# A nanobody against a putative quinol monooxygenase from Asaia

The surface covered by this nanobody (VHH) lies near the C-terminus of its target, a putative quinol monooxygenase from Asaia. It consists of a helical stretch, a short glycine-containing loop and the strand that follows. All structures and effects on binding described here come from computational prediction, not from measurement in a laboratory.

Target sequence: MRKRSDSGPSPKRRIFLSAKSCVSAIVTVADDHHSACCTLLRDIAVLARQDAGCLRFVVYEDRENRGRFAINEEWEDEVSLQHHLETDHVLKVFDEIGKLGGKIENMWCAIVE

Starting binder sequence: QVQLQESGGGLVQAGGSLRLSCVASGRTISNDMNVWFRQAPGKERKFVAAIIDGFTFYAESVKGRFTISRDNAKNTVHLQMNSLKPEDTAVYYCHSWDLSEGKQYWGKGTQVTVSS

Here is the predicted structure of the unmutated complex.
């Protein structure tokens, strides 16, 4: 079962007990904010790798579109990902990207094995 | 144009409950990251709760007491606040971040005052 974000009370979720939880995100900032965003993403990658349950956290910059970054994450389970997303350092990075006018596109994924 | 209007604030005794609402007009906010912030007098604005793509996030200080939810049919975000404490006293701001366009929208805020 997947969590649903409709207007009613959330239905009871089925936890993926042994399944990894993954995120693939694209962050885009204007060219003149490229360096600041790169610093923000580099710093969060270091901190995220120390969060319990982090298996992989990698940041790439698009070689053809400066200021466009791909972030790929793997977490032991949904609980580990949830705890990570609620840390002060993640909340701060979201705030700072917002101050830069950053665009974020998230995919909440499972591994295709 | 795009407007966020908070309501539901007021004076409440410690241990009580309030339900805040934020009604959006001028755009559909169901695909945004919808956030509640709060700002106590003389302090910086602090994150309270957020909802995006079916995920909900809470500041540690409100976890288990506050619940963020969204009514997409009414283009409205809610914050249910239970077991209120005097330290929850603040102006609460509705914030909607259009991640695809990089645009942010803010409400004017609603005062919540918790008396002991």
């Amino acid at each position: 079962m997947r969590k649903r974000s409709d207007s009613g009370p959330s239905p009871k979720r089925r936890i993926f007990l042994s399944a990894k939880s993954c995120v693939s995100a694209i962050v885009t900032v204007a060219d003149d904010h490229h360096s600041a965003c790169c610093t923000l993403l580099r710093d969060i990658a270091v901190l995220a790798r120390q969060d319990a349950g982090c298996l992989r956290f990698v940041v790439y910059e698009d070689r053809e579109n400066r200021g466009r970054f791909a972030i790929n994450e793997e977490w032991e389970d949904e609980v580990s990902l949830q705890h990570h997303l609620e840390t002060d350092h993640v909340l701060k990075v979201f705030d700072e990207i917002g101050k830069l006018g950053g665009k974020i596109e998230n995919m909440w994924c499972a591994i295709v094995e | 144009q795009v407007q966020l209007q908070e309501s539901g604030g007021g004076l409440v005794q410690a241990g009580g409950s309030l339900r805040l609402s934020c009604v959006a007009s001028g755009r559909t906010i169901s695909n945004d990251m919808n956030v509640w912030f709060r700002q106590a007098p003389g302090k910086e604005r602090k994150f309270v709760a957020a909802i995006i793509d079916g995920f909900t996030f809470y500041a540690e200080s409100v976890k288990g007491r506050f619940t963020i939810s969204r009514d997409n049919a009414k283009n409205t975000v809610h914050l249910q606040m239970n077991s209120l404490k005097p330290e929850d006293t603040a102006v609460y701001y509705c914030h909607s971040w259009d991640l695809s366009e990089g645009k942010q929208y803010w409400g004017k805020g609603t005062q919540v005052t918790v008396s002991s």

Residues are numbered sequentially along each chain, without an antibody numbering scheme. In the starting model, the binder's CDR2 lies across target Q82, L85, E86 and W108, while CDR3 meets target F94, I97, G98 and I104. Binder M33 in CDR1 and the framework residues F47 and K63 complete the interface. Each design is made from the running best and compared with it.

## CDR2 beside the target's tryptophan

The first design combines I52L and G54Q in CDR2. Binder I52 only grazes target N106, and G54 has no lasting contact with the target. Predicted binding is much stronger, and both replacements are carried forward. L52 and Q54 each rest against target W108, and the neighbouring binder F55 now also reaches target L81 and L85. Fuller coverage of the broad indole ring and the nearby leucines probably explains the gain, although the share due to each replacement is unknown.

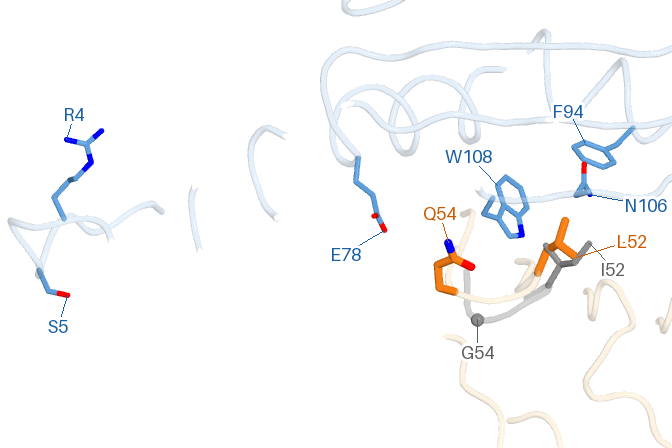
I52L and G54Q near target W108, N106 and F94, with old side chains in gray, new ones in orange and target residues in blue. Dashes in these pictures mark polar contacts in a single prediction; the text counts only contacts that most of the models share.

## CDR3 along the strand and helix

L99E alters a CDR3 leucine that lies against target I104 and forms a main-chain hydrogen bond with it. The design is far weaker in predicted binding. The model cannot place the binder reliably, so no new contacts can be described. A carboxylate is costly to bury beside an isoleucine, which may be what unsettles the complex.

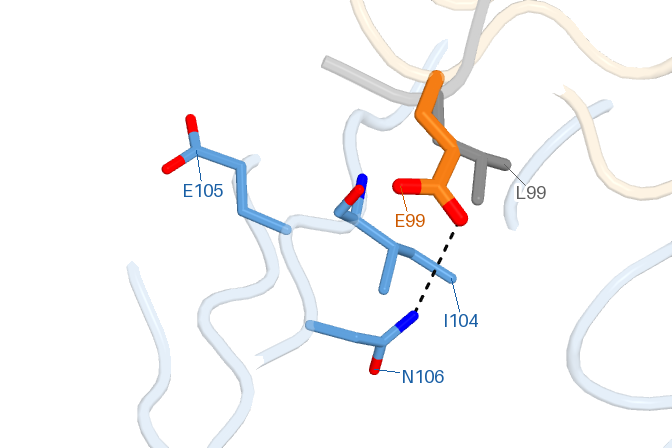
L99E with target I104, E105 and N106.

Q104S shortens the CDR3 glutamine whose side chain hydrogen-bonds to the backbone of target G98. Predicted binding weakens sharply. Binder S104 keeps no consistent contact with the target. Serine can also donate a hydrogen bond, but it is presumably too short to span this gap.

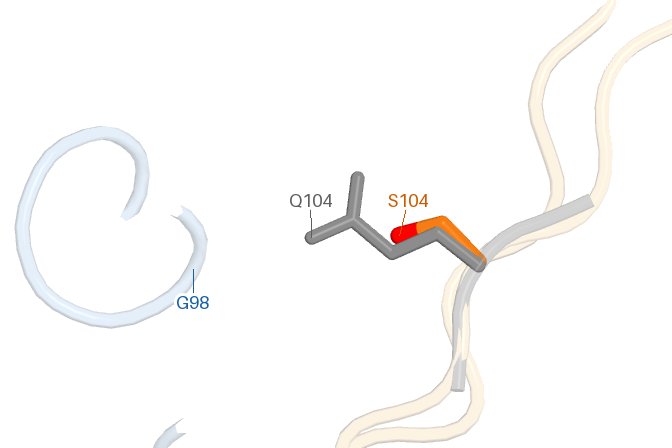
Q104S with target G98.

## The CDR2 turn and the helical face

Q54P replaces the binder glutamine that leans on target W108. Predicted binding is essentially unchanged, and the running best keeps Q54. Proline still touches W108, while the adjacent binder D53 trades its side-chain hydrogen bond and packing with W108 for a hydrogen bond from its backbone. Position 54 therefore seems to need no amide, and contact with the tryptophan may be enough.

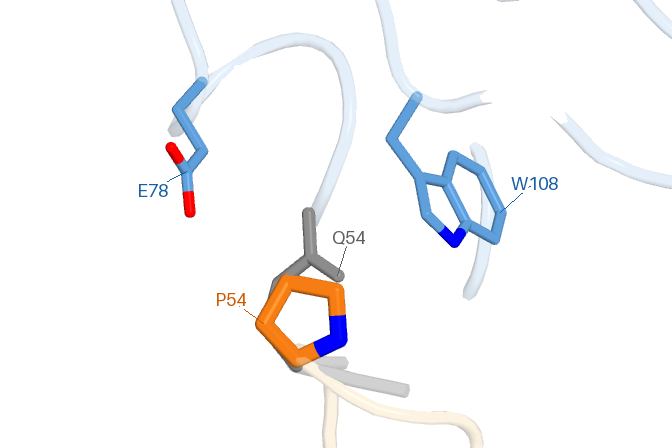
Q54P with target E78 and W108.

The next design pairs M33L in CDR1 with W97F in CDR3. Binder M33 contacts target F94, and W97 spans target F94, G98 and I104. Together the replacements make predicted binding much weaker. L33 still meets F94, but F97 retains only G98 and I104, and binder L99 picks up a contact with F94. The smaller ring may bridge helix and strand less well than tryptophan, though the change from flexible methionine to branched leucine could also contribute.

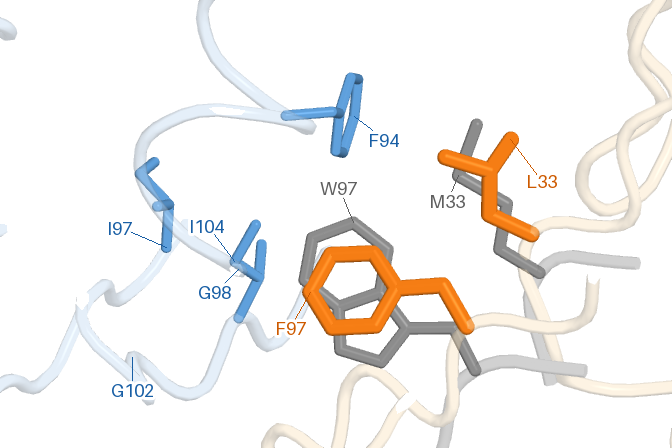
W97F and M33L with target F94, I97, G98 and I104.

D53T changes the CDR2 aspartate that both touches target W108 and hydrogen-bonds to it. The result is weaker predicted binding. Threonine stays against W108, but the hydrogen bond is gone and, unlike in the Q54P design, no backbone bond takes its place. This suggests that a polar link to W108 adds something that packing alone does not.

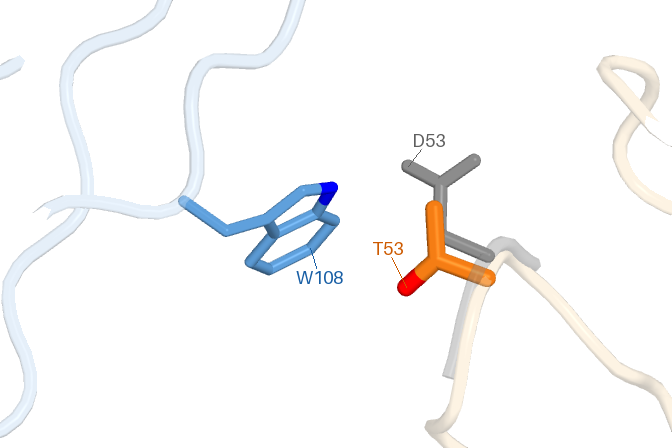
D53T with target W108.

L52Y and F57R are introduced together in CDR2, where L52 contacts target W108 and F57 covers target L85 and E86. Predicted binding is far weaker than for the running best. Y52 remains on W108 and adds a hydrogen bond to target N106, while R57 lies against target E86 and L91 but leaves L85. Binder D53 also loses its packing with W108, and F55 its contact with target E78. The bulkier tyrosine may displace the loop, or arginine may be a poor cover for a leucine. Either way, the added hydrogen bond does not make up the loss.

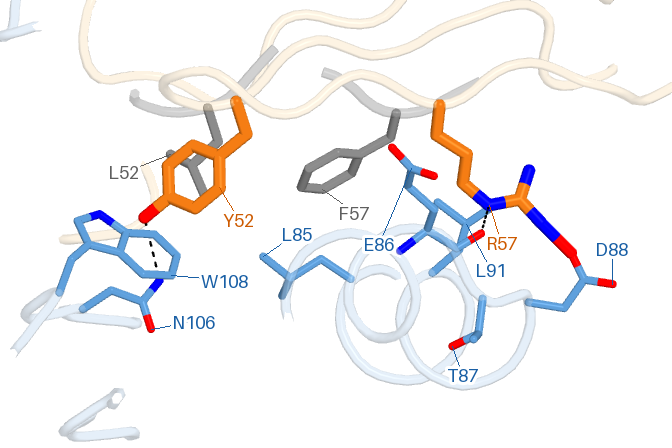
F57R and L52Y with target L85, E86, L91, N106 and W108.

## CDR3 at the strand edge and glycine loop

L99I exchanges the binder leucine beside target I104 for its isomer. Predicted binding becomes much weaker. I99 preserves both the packing and the main-chain hydrogen bond with I104, and binder F55 even gains a contact with target Q82. The contacts do not account for this outcome. Branching next to the backbone might fit less comfortably in this version of the loop.

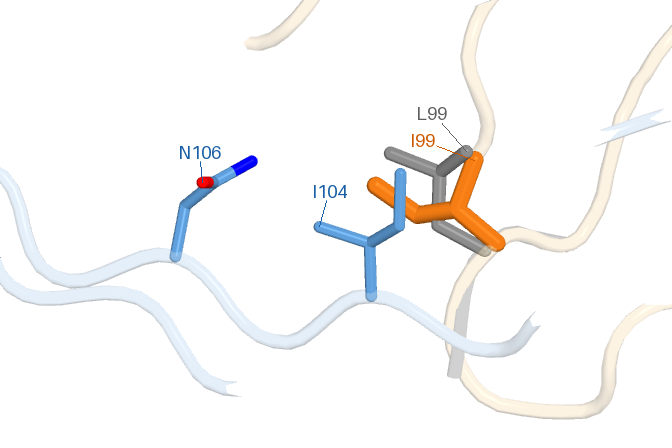
L99I with target I104 and N106.

Another design combines Q54M in CDR2 with G102Y in CDR3. Binder Q54 touches target W108, whereas binder G102 only skims target G101, G102 and K103. The pair is far weaker in predicted binding. No dependable arrangement of the complex emerges, which leaves the cause open. A tyrosine may be too large for a site so close to the target's loop, but the methionine cannot be excluded.

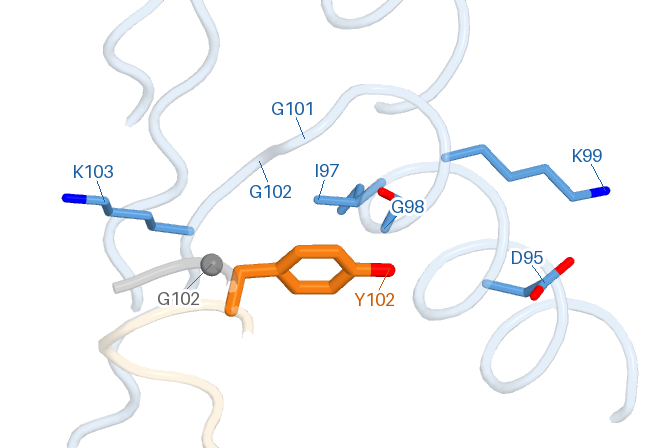
G102Y with target G98, G101, G102 and K103.

S100D and E101D place consecutive aspartates in CDR3. Binder S100 makes only glancing contact with target K103, I104 and E105, as does E101 with K103. Predicted binding is weaker. D100 stays loosely near K103 and I104, D101 stays loosely near K103, and neither forms a salt bridge with the lysine. The extra negative charge at position 100 may be unwelcome near target E105, although this design does not separate the replacements.

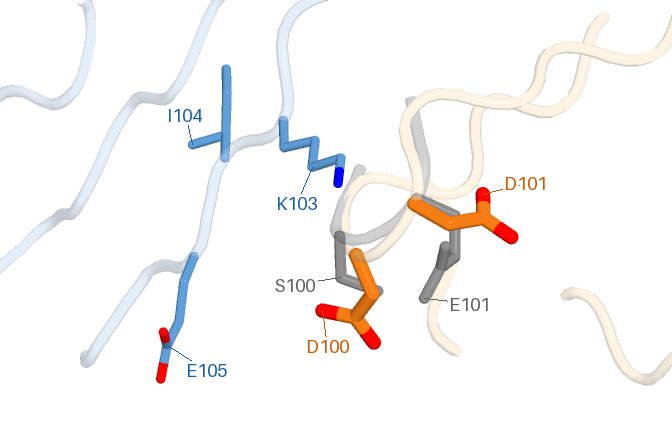
S100D and E101D with target K103, I104 and E105.

L99T puts a small polar residue in place of the binder leucine that contacts and backbone-pairs with target I104. A large drop in predicted binding follows. Threonine keeps both interactions and adds a side-chain hydrogen bond to the backbone of I104. As glutamate and isoleucine also fare poorly here, the site appears to respond to the shape of leucine as well as to its nonpolar character.

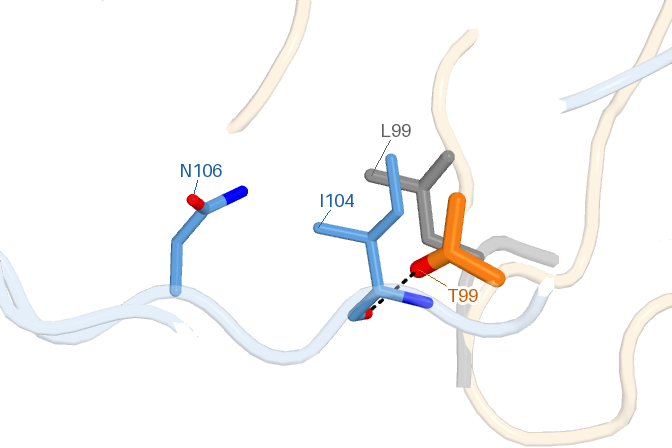
L99T with target I104 and N106.

G102A adds a methyl group to the CDR3 glycine that brushes target G101, G102 and K103. Predicted binding is stronger, and A102 joins the running best. The alanine now sits against target K103. Its methyl probably fills a small gap beside the lysine, and it may also restrict the flexibility of the binder's loop.

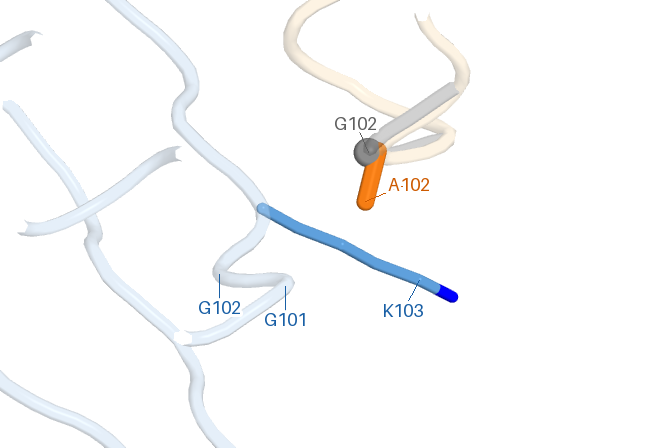
G102A with target G101, G102 and K103.

## CDR2 across the tryptophan and helix

L52I and Q54G restore the starting residues at two binder positions that both contact target W108, with A102 retained. Predicted binding is much weaker. The binder shifts on the target, leaving I52 only marginally in touch with N106 and W108, and G54 without a stable partner. Binder F55 loses target L81 and L85, while A102 gains target G101. This mirrors the first design and supports the inference that the pair helps to seat F55 on the helix.

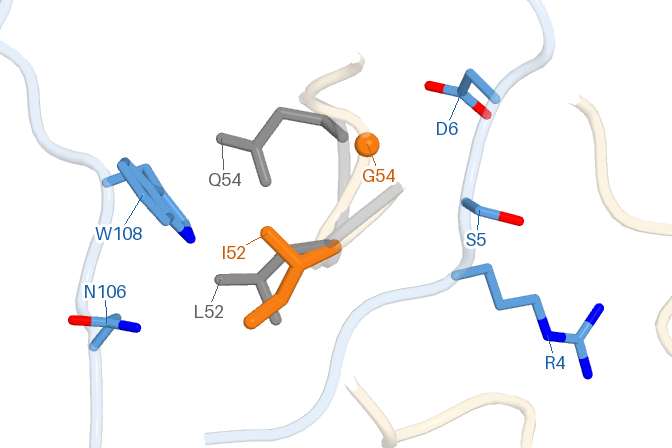
L52I and Q54G with target N106 and W108, the old binder being superimposed on the new pose.

T56R and F57I alter adjacent CDR2 residues. T56 hydrogen-bonds through its backbone to target Q82, and F57 lies over target L85 and E86. This combination gives stronger predicted binding and becomes the running best. R56 keeps the backbone bond, and I57 touches the same residues as the phenylalanine, so the contacts offer no clear explanation. Isoleucine may fit the helix more closely, or arginine may complement its acidic residues from a distance.

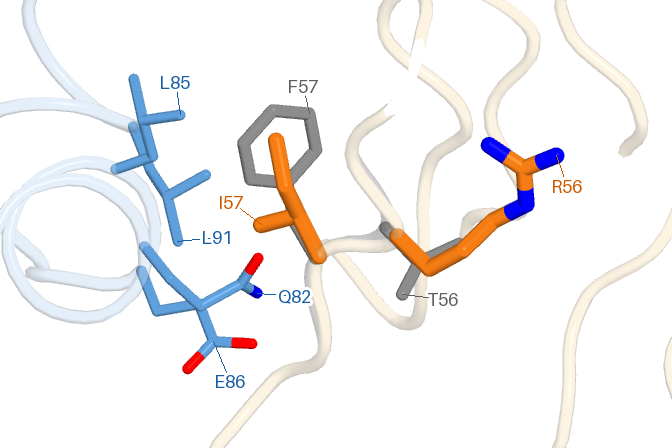
F57I and T56R with target Q82, L85, E86 and L91.

## The flanks of the CDR3 and CDR2 contacts

E101D, now on its own, shortens the CDR3 glutamate that grazes target K103. There is no appreciable change in predicted binding, and E101 is retained. The aspartate is just as loosely associated with K103, as might be expected at the edge of an interface. This points to S100D as the likelier cause of the earlier loss, though the running best has changed since then.

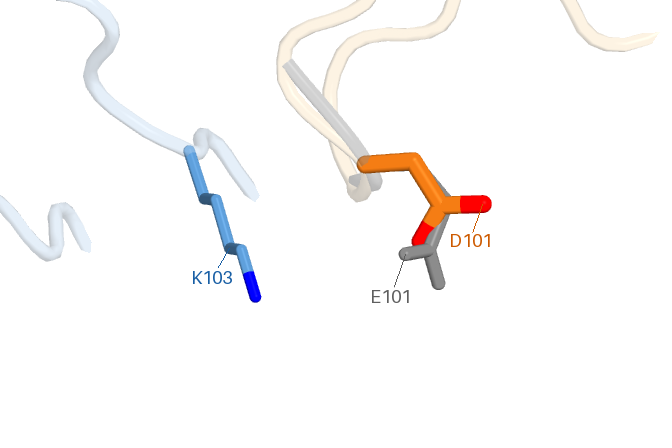
E101D with target K103.

Q54M is next combined with A102Y, replacing binder residues that rest on target W108 and K103, respectively. Predicted binding weakens greatly. M54 still contacts W108, and binder L52 gains target F94, but Y102 meets target G101 instead of K103. Elsewhere in CDR3, W97 loses its contact with target I104, S100 loses the main-chain hydrogen bond to I104 that it has in the running best, and Q104 loses its bond to target G98. Because these losses cluster in CDR3, crowding by tyrosine is the more plausible cause, but neither replacement is tested without the other.

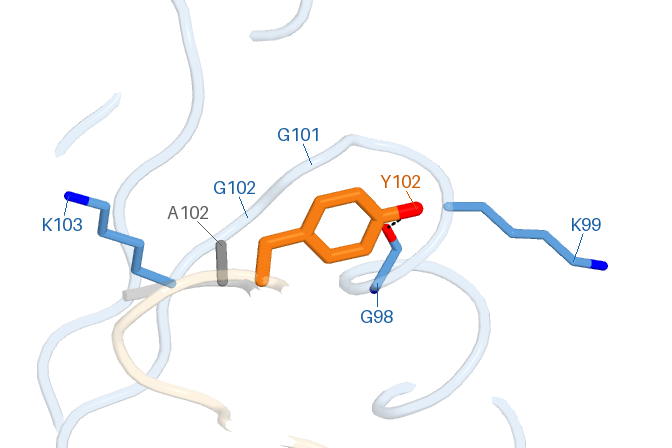
A102Y with target G98, G101, G102 and K103.

R56N and Y58F change CDR2 residues whose backbones hydrogen-bond to target Q82 and E86, respectively. Predicted binding stays about level, and neither replacement is kept. Both bonds persist, as they do not require a particular side chain. The arginine's charge and the tyrosine's hydroxyl thus seem dispensable, unless opposing effects cancel.

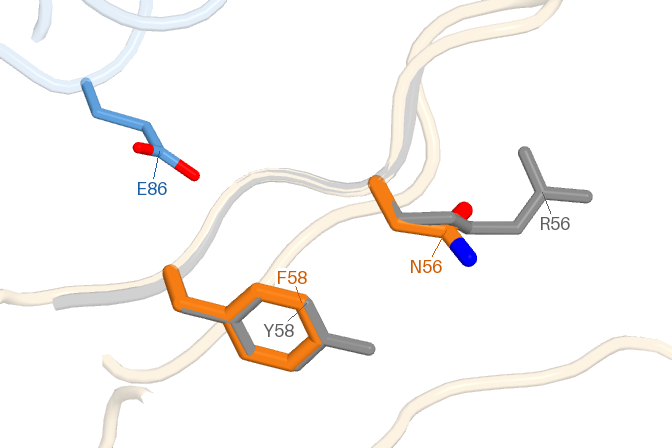
R56N and Y58F with target E86.

F55Y in CDR2 is paired with L99I in CDR3. Binder F55 contacts target E78, L81, Q82, L85 and W108, and L99 makes its side-chain and backbone contacts with target I104. The design roughly matches the running best in predicted binding and is not adopted. Y55 gains a hydrogen bond to E78 and no longer touches Q82, I99 preserves the interactions with I104, and binder A102 gains target G101. Since L99I alone was strongly unfavorable earlier, either the tyrosine offsets it or the intervening replacements make isoleucine easier to accommodate.

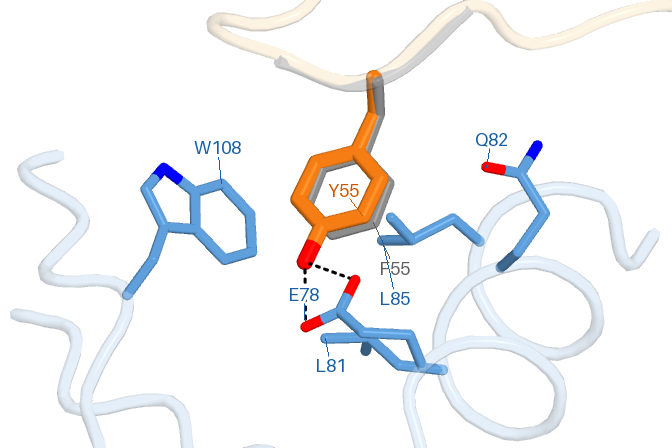
F55Y with target E78, L81, Q82, L85 and W108.

## The interface as a whole

The best design overall carries I52L, G54Q, T56R, F57I and G102A. Its interface is modelled with confidence, and its predicted binding is much stronger than that of the starting binder.

Final binder sequence: QVQLQESGGGLVQAGGSLRLSCVASGRTISNDMNVWFRQAPGKERKFVAAILDQFRIYAESVKGRFTISRDNAKNTVHLQMNSLKPEDTAVYYCHSWDLSEAKQYWGKGTQVTVSS

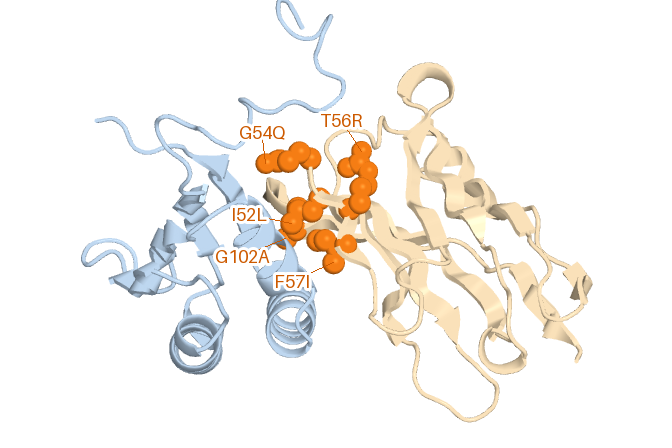
The final complex, with the target in pale blue, the binder in pale orange and side chains that differ from the start as orange spheres.

The predictions favor a binder that covers the target's exposed nonpolar residues while hydrogen-bonding to the adjoining backbone. Around target W108, they favor binder L52 together with glutamine or proline at 54, and an aspartate at 53 that supplies a hydrogen bond. An aromatic ring at binder 55 bridges W108 and the helix at target L81 and L85, with a nonpolar residue at 57, isoleucine in the best design, also covering L85. Binder positions 56 and 58 bond through their backbones and appear more tolerant. In the framework, F47 meets target L91 and K63 forms a salt bridge with target E86, although neither is varied.

On the CDR3 side, the predictions favor keeping binder W97 and CDR1 M33 against target F94, leucine at 99 beside target I104, and the main-chain pairing of positions 99 and 100 with I104. They also favor a small alanine at binder 102 and a glutamine at binder 104 that can reach the backbone of target G98. They weigh against charged or small polar residues at 99 and shortening at 104, and more tentatively against aspartate at 100, a bulky ring at 102, and tyrosine at 52 combined with arginine at 57. An added hydrogen bond is not in itself enough to strengthen predicted binding, and close fit to the nonpolar surface appears to be the better guide.